# Side chains at the interface of a minibinder and a YCII-related protein

The target is a bacterial YCII-related domain-containing protein.

Target sequence: MKKFVFLYNSEPNETPTDDVMDVWMSWFNSIAGSIVEMGNPFNGGTLVTADSSSVIPPENNPISGYTVIKAEDLDAAIAIAKTCPGKSGMQVYEAIEM

Starting minibinder sequence: SEREKEIKKLERLRPEGKRKAKEKLPPEEAEETIRIIDSLVDRAIKEGEYPFRFKIKAIINQLDNQ

Predicted starting complex, target first:
């Protein structure tokens, strides 16, 4: 099994309702066997360089949260990702283990 | 107001989460989960609700699936 990170894209112009949050909970339950770490939502961030830092406010944050999963390969991870209820999709990266 | 309605929703999640933690977890884990829920509710009220409420619902969902 390999480890993959899901980085969820933020949903523009949509305030999540309780119903939307419940759909996400159901999805997490449906993929629970693959979850290494369910992850957490983000509340904005900070862009840092060697010489500066700047706030990434929640309304302009491109990444809304993350989950870490295990899957046999990238194709299996993509298959799981395609079942996600998020309308704006996600980015899928393999976290290469040593 | 809409803000007052949101605070009431958050304050209902507090006792729900605490009750489920006590029912589903050993005492030490329940106490830690309760501290986390209290912190998340307080932050949702102070800083804005969406990501903190999502996390509270995730904790409750995890407890329901123990």
């Amino acid at each position: 099994m390999k480890k993959f990170v899901f980085l969820y894209n933020s949903e523009p112009n949509e305030t999540p309702t309780d119903d939307v949050m419940d759909v996400w909970m159901s999805w997490f339950n449906s993929i629970a066997g693959s979850i290494v770490e369910m992850g957490n939502p983000f509340n904005g961030g900070t862009l840092v360089t060697a010489d500066s830092s700047s706030v990434i406010p929640p309304e302009n944050n491109p990444i809304s949260g993350y989950t870490v999963i295990k899957a046999e390969d990238l194709d299996a991870a993509i298959a799981i990702a395609k079942t996600c209820p998020g309308k704006s999709g996600m980015q899928v990266y393999e976290a290469i283990e040593m | 107001s809409e803000r007052e309605k949101e605070i009431k929703k958050l304050e209902r999640l507090r006792p729900e989460g605490k009750r489920k933690a006590k029912e589903k977890l050993p005492p030490e884990e329940a106490e830690e989960t309760i501290r986390i829920i209290d912190s998340l509710v307080d932050r949702a009220i102070k800083e804005g609700e969406y990501p903190f409420r999502f996390k509270i619902k995730a904790i409750i969902n995890q407890l329901d699936n123990q």

All structures and binding outcomes here are computed predictions, not measurements.

## The binder's third helix and the target's acidic patch

What is the expected binding outcome of tyrosine in place of the binder's Pro51? Probably greatly diminished binding. In the starting design, this third-helix proline rests against Pro41 and Asn43 in a target loop. With tyrosine, the binder cannot be placed reliably on the target, so there are no new contacts to inspect. A large aromatic ring may be too much for this spot. The starting design remains the incumbent, the best design so far.

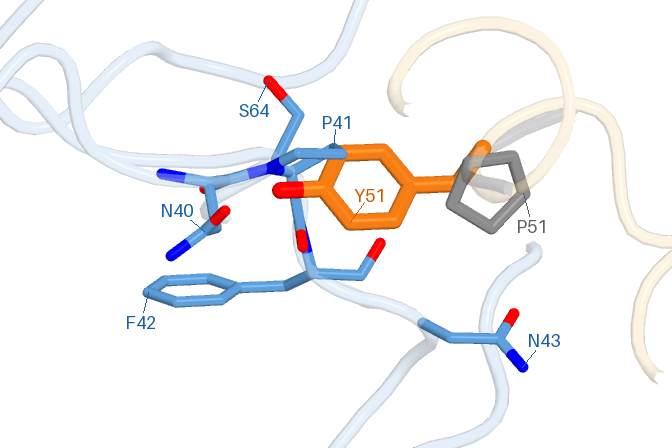
Tyrosine in place of binder Pro51, overlaid on the earlier pose, with the old side chain gray, the new one orange and target Asn40, Pro41, Phe42, Asn43 and Ser64 blue. Each close-up shows one of several predicted models, with close polar atoms joined by dashes; the text counts only contacts that most of the models share.

Is the variant with threonine in place of the binder's Lys57 going to bind worse? Yes, it is predicted to bind far worse. The lysine lies along target Met21 and forms a salt bridge with target Asp22, whereas the variant has no dependable binding pose. Short, neutral threonine probably cannot replace a side chain that offers both a long hydrocarbon stem and a charged tip. Lys57 stays.

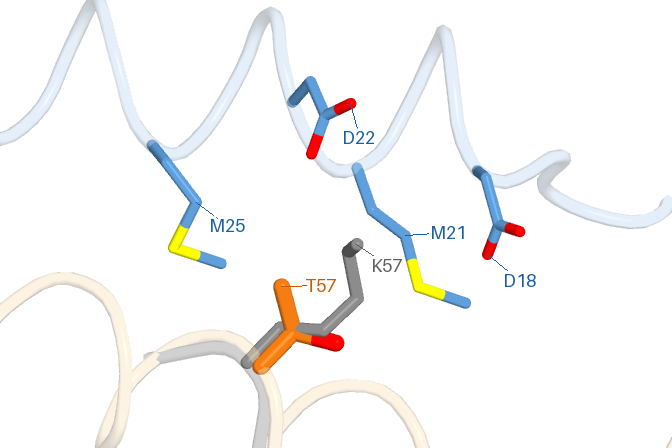
Threonine in place of binder Lys57, superimposed on the earlier pose beside target Asp18, Met21, Asp22 and Met25.

Suppose we are deciding whether to order the variant with glutamate in place of Lys9, on the binder's first helix. Does it bind the target better or worse than the incumbent? Worse: predicted binding drops sharply. The lysine only grazes target Asp18, yet the variant's position on the target becomes uncertain. A negative charge near aspartate could be unwelcome, but such a faint contact does not explain so large a loss. The change is dropped.

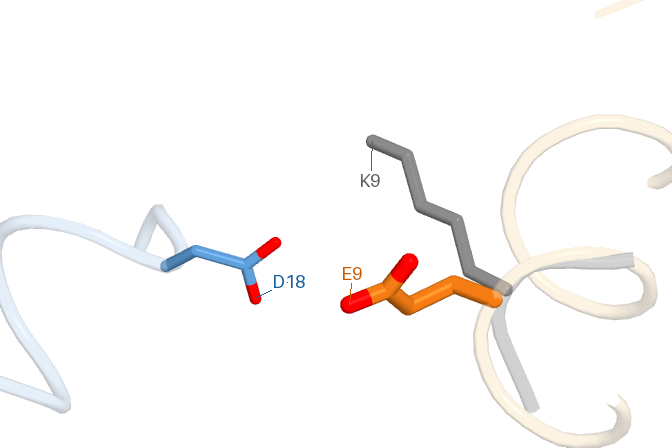
Glutamate in place of binder Lys9, laid over the earlier pose near target Asp18.

Does the variant with histidine in place of the binder's Arg53 bind more tightly than the incumbent? No, it is expected to bind much less tightly. From the third helix, arginine makes a salt bridge with target Asp18 and leans on target Met21. Histidine yields no trustworthy arrangement of the complex. It is shorter and mostly uncharged at neutral pH, so it likely lacks both the reach and the charge for this job.

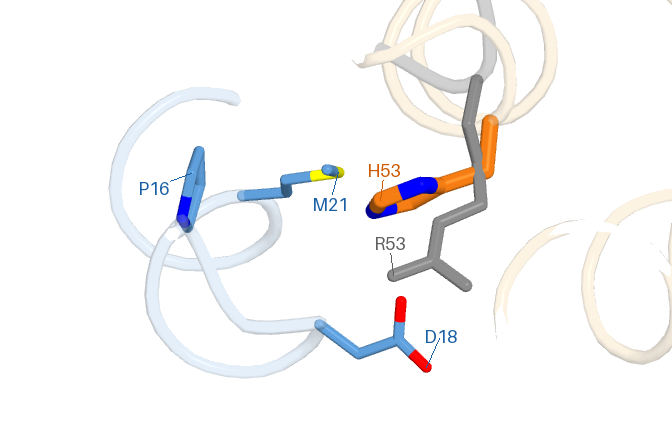
Histidine in place of binder Arg53, overlaid on the earlier pose with target Pro16, Asp18 and Met21.

Is lysine in place of the same Arg53 an upgrade? Yes, a predicted upgrade. Lysine preserves the salt bridge to target Asp18 and the contact with target Met21. Nearby, binder Tyr50 loses touch with that methionine, and binder Phe52 with target Asn43, so the contacts do not explain the gain. Perhaps the slimmer tip fits more easily while supplying the same charge. The Lys53 variant becomes the incumbent.

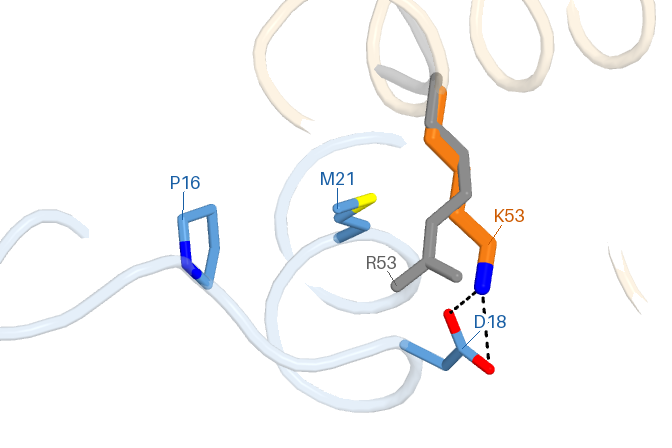
Lysine in place of binder Arg53, with target Pro16, Asp18 and Met21.

## The target's methionines and the neighboring loop

Does methionine in place of the binder's Ala58 strengthen or weaken the complex? It strengthens the modelled complex greatly. Alanine, midway along the third helix, touches only target Met25. Methionine keeps that contact and extends to target Met38. Its flexible, nonpolar chain plausibly fills space between the target's helix and loop that a methyl group leaves empty. Met58 is carried forward with Lys53.

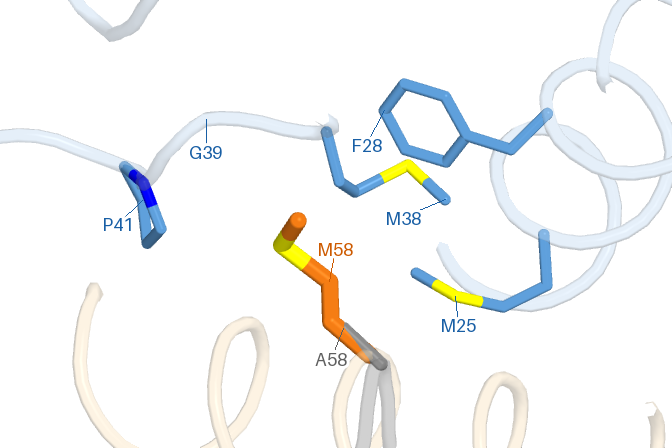
Methionine in place of binder Ala58, among target Met25, Phe28, Met38, Gly39 and Pro41.

What should we expect from isoleucine in place of the binder's Pro51? Probably unchanged binding. In the incumbent, proline meets target Pro41, Phe42 and Asn43. Isoleucine gives up only the Phe42 contact, while binder Tyr50 regains target Met21. A compact nonpolar residue seems sufficient here, although the comparison with tyrosine is imperfect because that change was made in an earlier design. With no clear gain, proline stays.

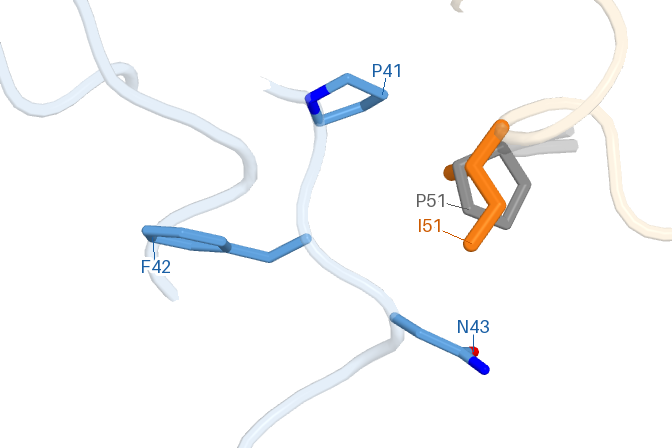
Isoleucine in place of binder Pro51, beside target Pro41, Phe42 and Asn43.

Will the variant with leucine in place of the binder's Asn61 bind worse? Yes, worse, according to the prediction. Near the end of the third helix, asparagine rests on target Met25 and hydrogen-bonds to target Asn29. Leucine touches both and adds target Met38, while binder Met58 picks up target Phe28. Leucine cannot make the hydrogen bond, however, and the extra nonpolar contact apparently fails to make up for a well-matched amide. Asn61 is retained.

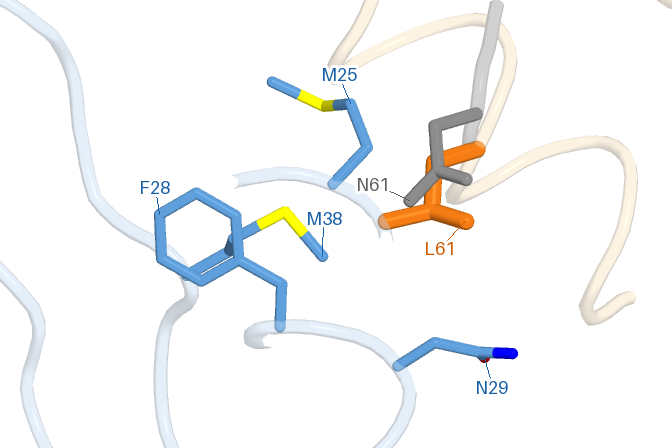
Leucine in place of binder Asn61, with target Met25, Phe28, Asn29 and Met38.

With leucine in place of the binder's Phe54, is binding better or worse than the incumbent's? Worse, with a large predicted drop. Phenylalanine sits at the center of the interface among target Met21, Trp24, Met25, Phe28 and Pro41. Leucine keeps only Met21 and Pro41 from that group, and binder Lys57 also loses contact with target Met25. Being hydrophobic seems insufficient here, since spanning this surface probably takes the ring's breadth. Phe54 stays.

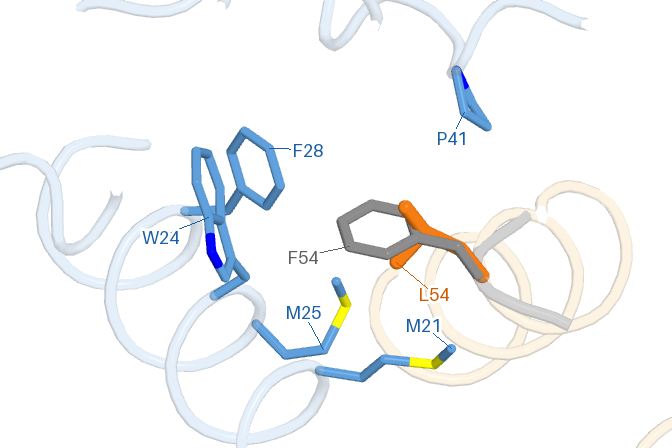
Leucine in place of binder Phe54, among target Met21, Trp24, Met25, Phe28 and Pro41.

## The two ends of the binder's third helix

Does tryptophan in place of the binder's Tyr50 give tighter binding? Yes, the computed binding is tighter. At the start of the helix, tyrosine lies against target Thr15 and Pro16. Tryptophan holds both and also reaches target Met21 and Ser64, suggesting that its larger ring system covers this edge more fully. Binder Phe52 recovers its contact with target Asn43, while binder Glu6 comes near the like charge of target Asp18. Despite that possible repulsion, Trp50 joins Lys53 and Met58 in the incumbent.

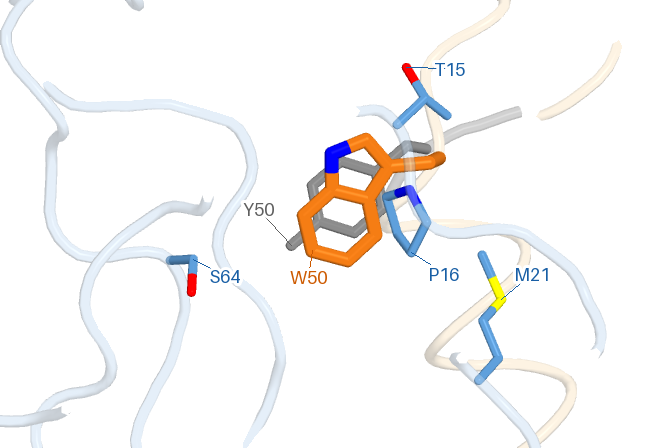
Tryptophan in place of binder Tyr50, with target Thr15, Pro16, Met21 and Ser64.

Is methionine in place of the binder's Gln62 an upgrade? No, it is a predicted downgrade. Glutamine just brushes target Met38, and methionine finds no lasting partner. At the helix's other end, binder Trp50 trades target Thr15 and Met21 for contact with target Pro41 and a hydrogen bond to the backbone of target Phe42. Binder Glu6 also leaves target Asp18. The cost may come from this rearrangement or from an exposed nonpolar side chain, and Gln62 remains.

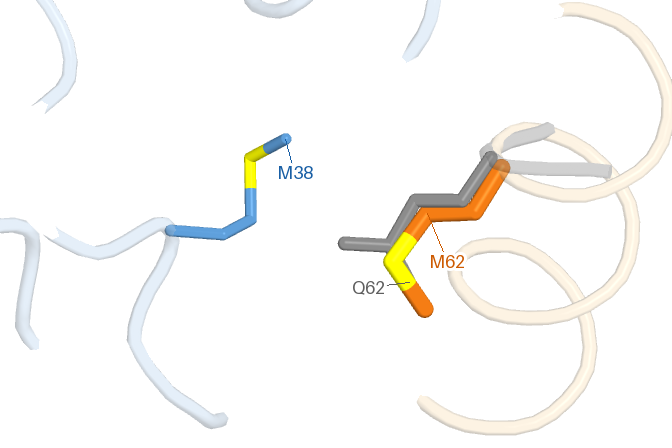
Methionine in place of binder Gln62, shown with target Met38.

Does serine in place of the binder's Asn61 strengthen or weaken the complex? It weakens the predicted complex substantially. Like asparagine, serine touches target Met25 and hydrogen-bonds to target Asn29, so the local contacts offer no explanation. Elsewhere, binder Met58 gains target Phe28 and binder Glu6 moves away from target Asp18, but binder Phe52 and Phe54 lose target Asn43 and Pro41, respectively. The shorter side chain may keep its bond only by shifting the helix off the target loop. The incumbent stands.

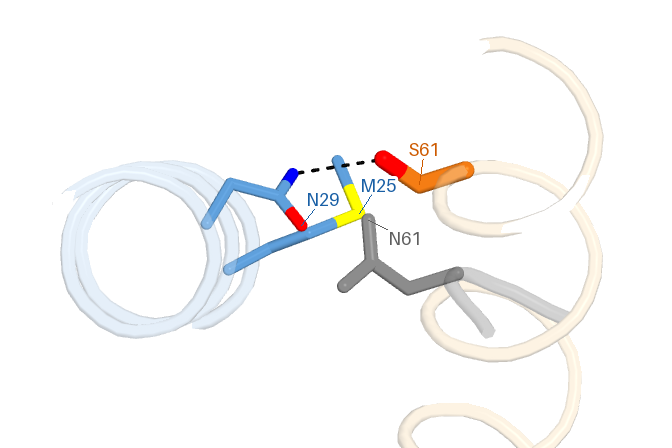
Serine in place of binder Asn61, beside target Met25 and Asn29.

What is the expected outcome of glutamine in place of the binder's Glu49? Binding probably stays about the same. This residue lies in the loop just before the third helix, and either side chain only skims target Asn43. Its negative charge appears to matter little to the interface, and the change is not adopted.

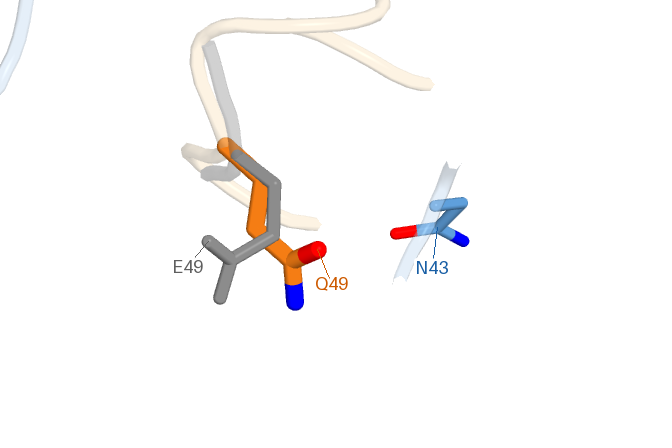
Glutamine in place of binder Glu49, near target Asn43.

Is the variant with aspartate in place of the binder's Trp50 going to bind worse? Yes, it is predicted to. Where tryptophan spans target Thr15, Pro16, Met21 and Ser64, aspartate reaches only the proline. Binder Lys57 stops resting on target Asp18, and binder Glu6 is no longer close to it. A small, charged group probably leaves this surface poorly covered, which agrees with tryptophan's advantage over tyrosine. Trp50 stays.

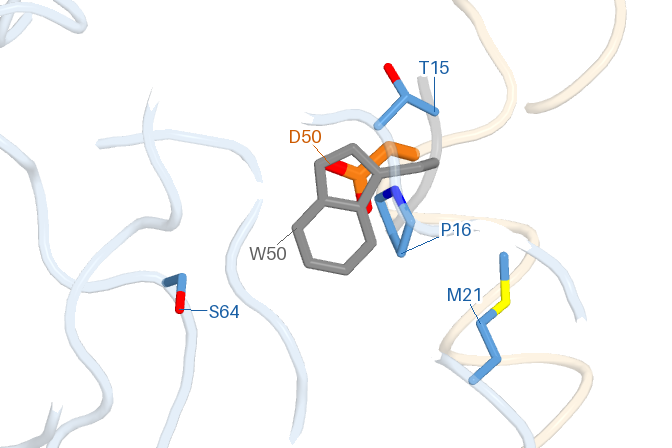
Aspartate in place of binder Trp50, with target Thr15, Pro16, Met21 and Ser64.

## The polar flanks of the interface

How does the variant with arginine in place of the binder's Lys55 compare with the incumbent? It does worse: the modelled binding falls. Both side chains face the target loop, hydrogen-bonding to Asn40 and lying against Pro41, so the contacts leave the loss unexplained. Arginine's broad, flat tip might sit less comfortably there despite carrying the same charge. The incumbent keeps its lysine.

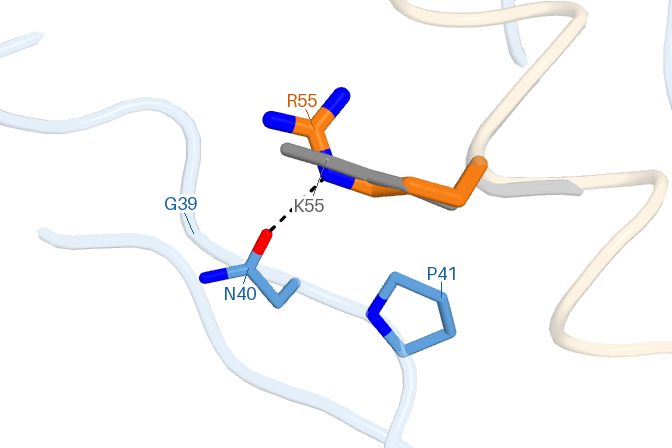
Arginine in place of binder Lys55, beside target Gly39, Asn40 and Pro41.

Does glutamate in place of the binder's Lys9, now made in the current incumbent, give tighter binding? No, the variant is expected to bind about as tightly. Lys9 now forms a salt bridge with target Asp18, and glutamate puts a like charge there instead. Binder Lys57, however, gains a salt bridge to the same aspartate, which may compensate. The same change is very costly in the starting design, suggesting that a better-anchored interface can absorb it. Lys9 is kept.

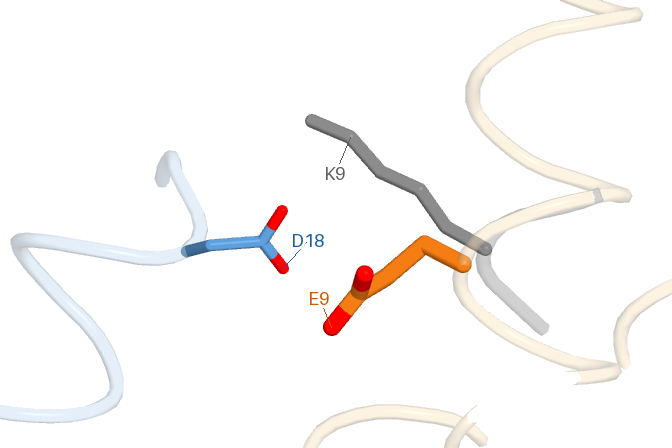
Glutamate in place of binder Lys9, with target Asp18.

## The whole interface

The best design overall carries tryptophan in place of Tyr50, lysine in place of Arg53 and methionine in place of Ala58. It is predicted to bind far better than the starting design, and its interface is modelled with confidence.

Final sequence: SEREKEIKKLERLRPEGKRKAKEKLPPEEAEETIRIIDSLVDRAIKEGEWPFKFKIKMIINQLDNQ

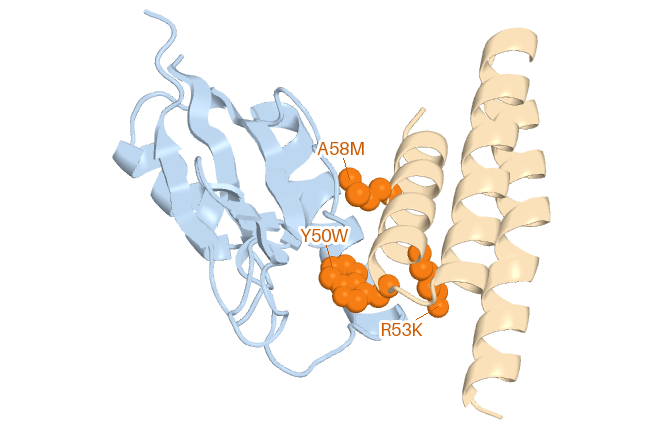
The final complex, with the target pale blue, the binder pale orange and the changed binder side chains Trp50, Lys53 and Met58 as orange spheres.

The predictions favor a binder helix that lays large nonpolar side chains across the target's methionine-rich surface. That means phenylalanine at binder position 54 for the patch around target Trp24 and Phe28, methionine at 58 to span target Met25 and Met38, and tryptophan at 50 to cover the edge by target Pro16. At binder position 51, either proline or isoleucine suits the target loop.

Around this center, the predictions favor particular polar residues: binder Lys53 and Lys57 for target Asp18 and Asp22, binder Lys55 for target Asn40, and binder Asn61 for target Asn29. Binder Asn65 also hydrogen-bonds to that asparagine, though no variant tests it. Charge appears less important at binder position 49, and at position 9 its effect depends on the rest of the design.

The binder changes to avoid, on these predictions, are smaller side chains at 50, 54 or 58, tyrosine at 51, short neutral residues at 53 or 57, and nonpolar replacements at 61 or 62. Similar chemistry is no guarantee either, since arginine at 55 and serine at 61 both keep their local contacts and still lower predicted binding.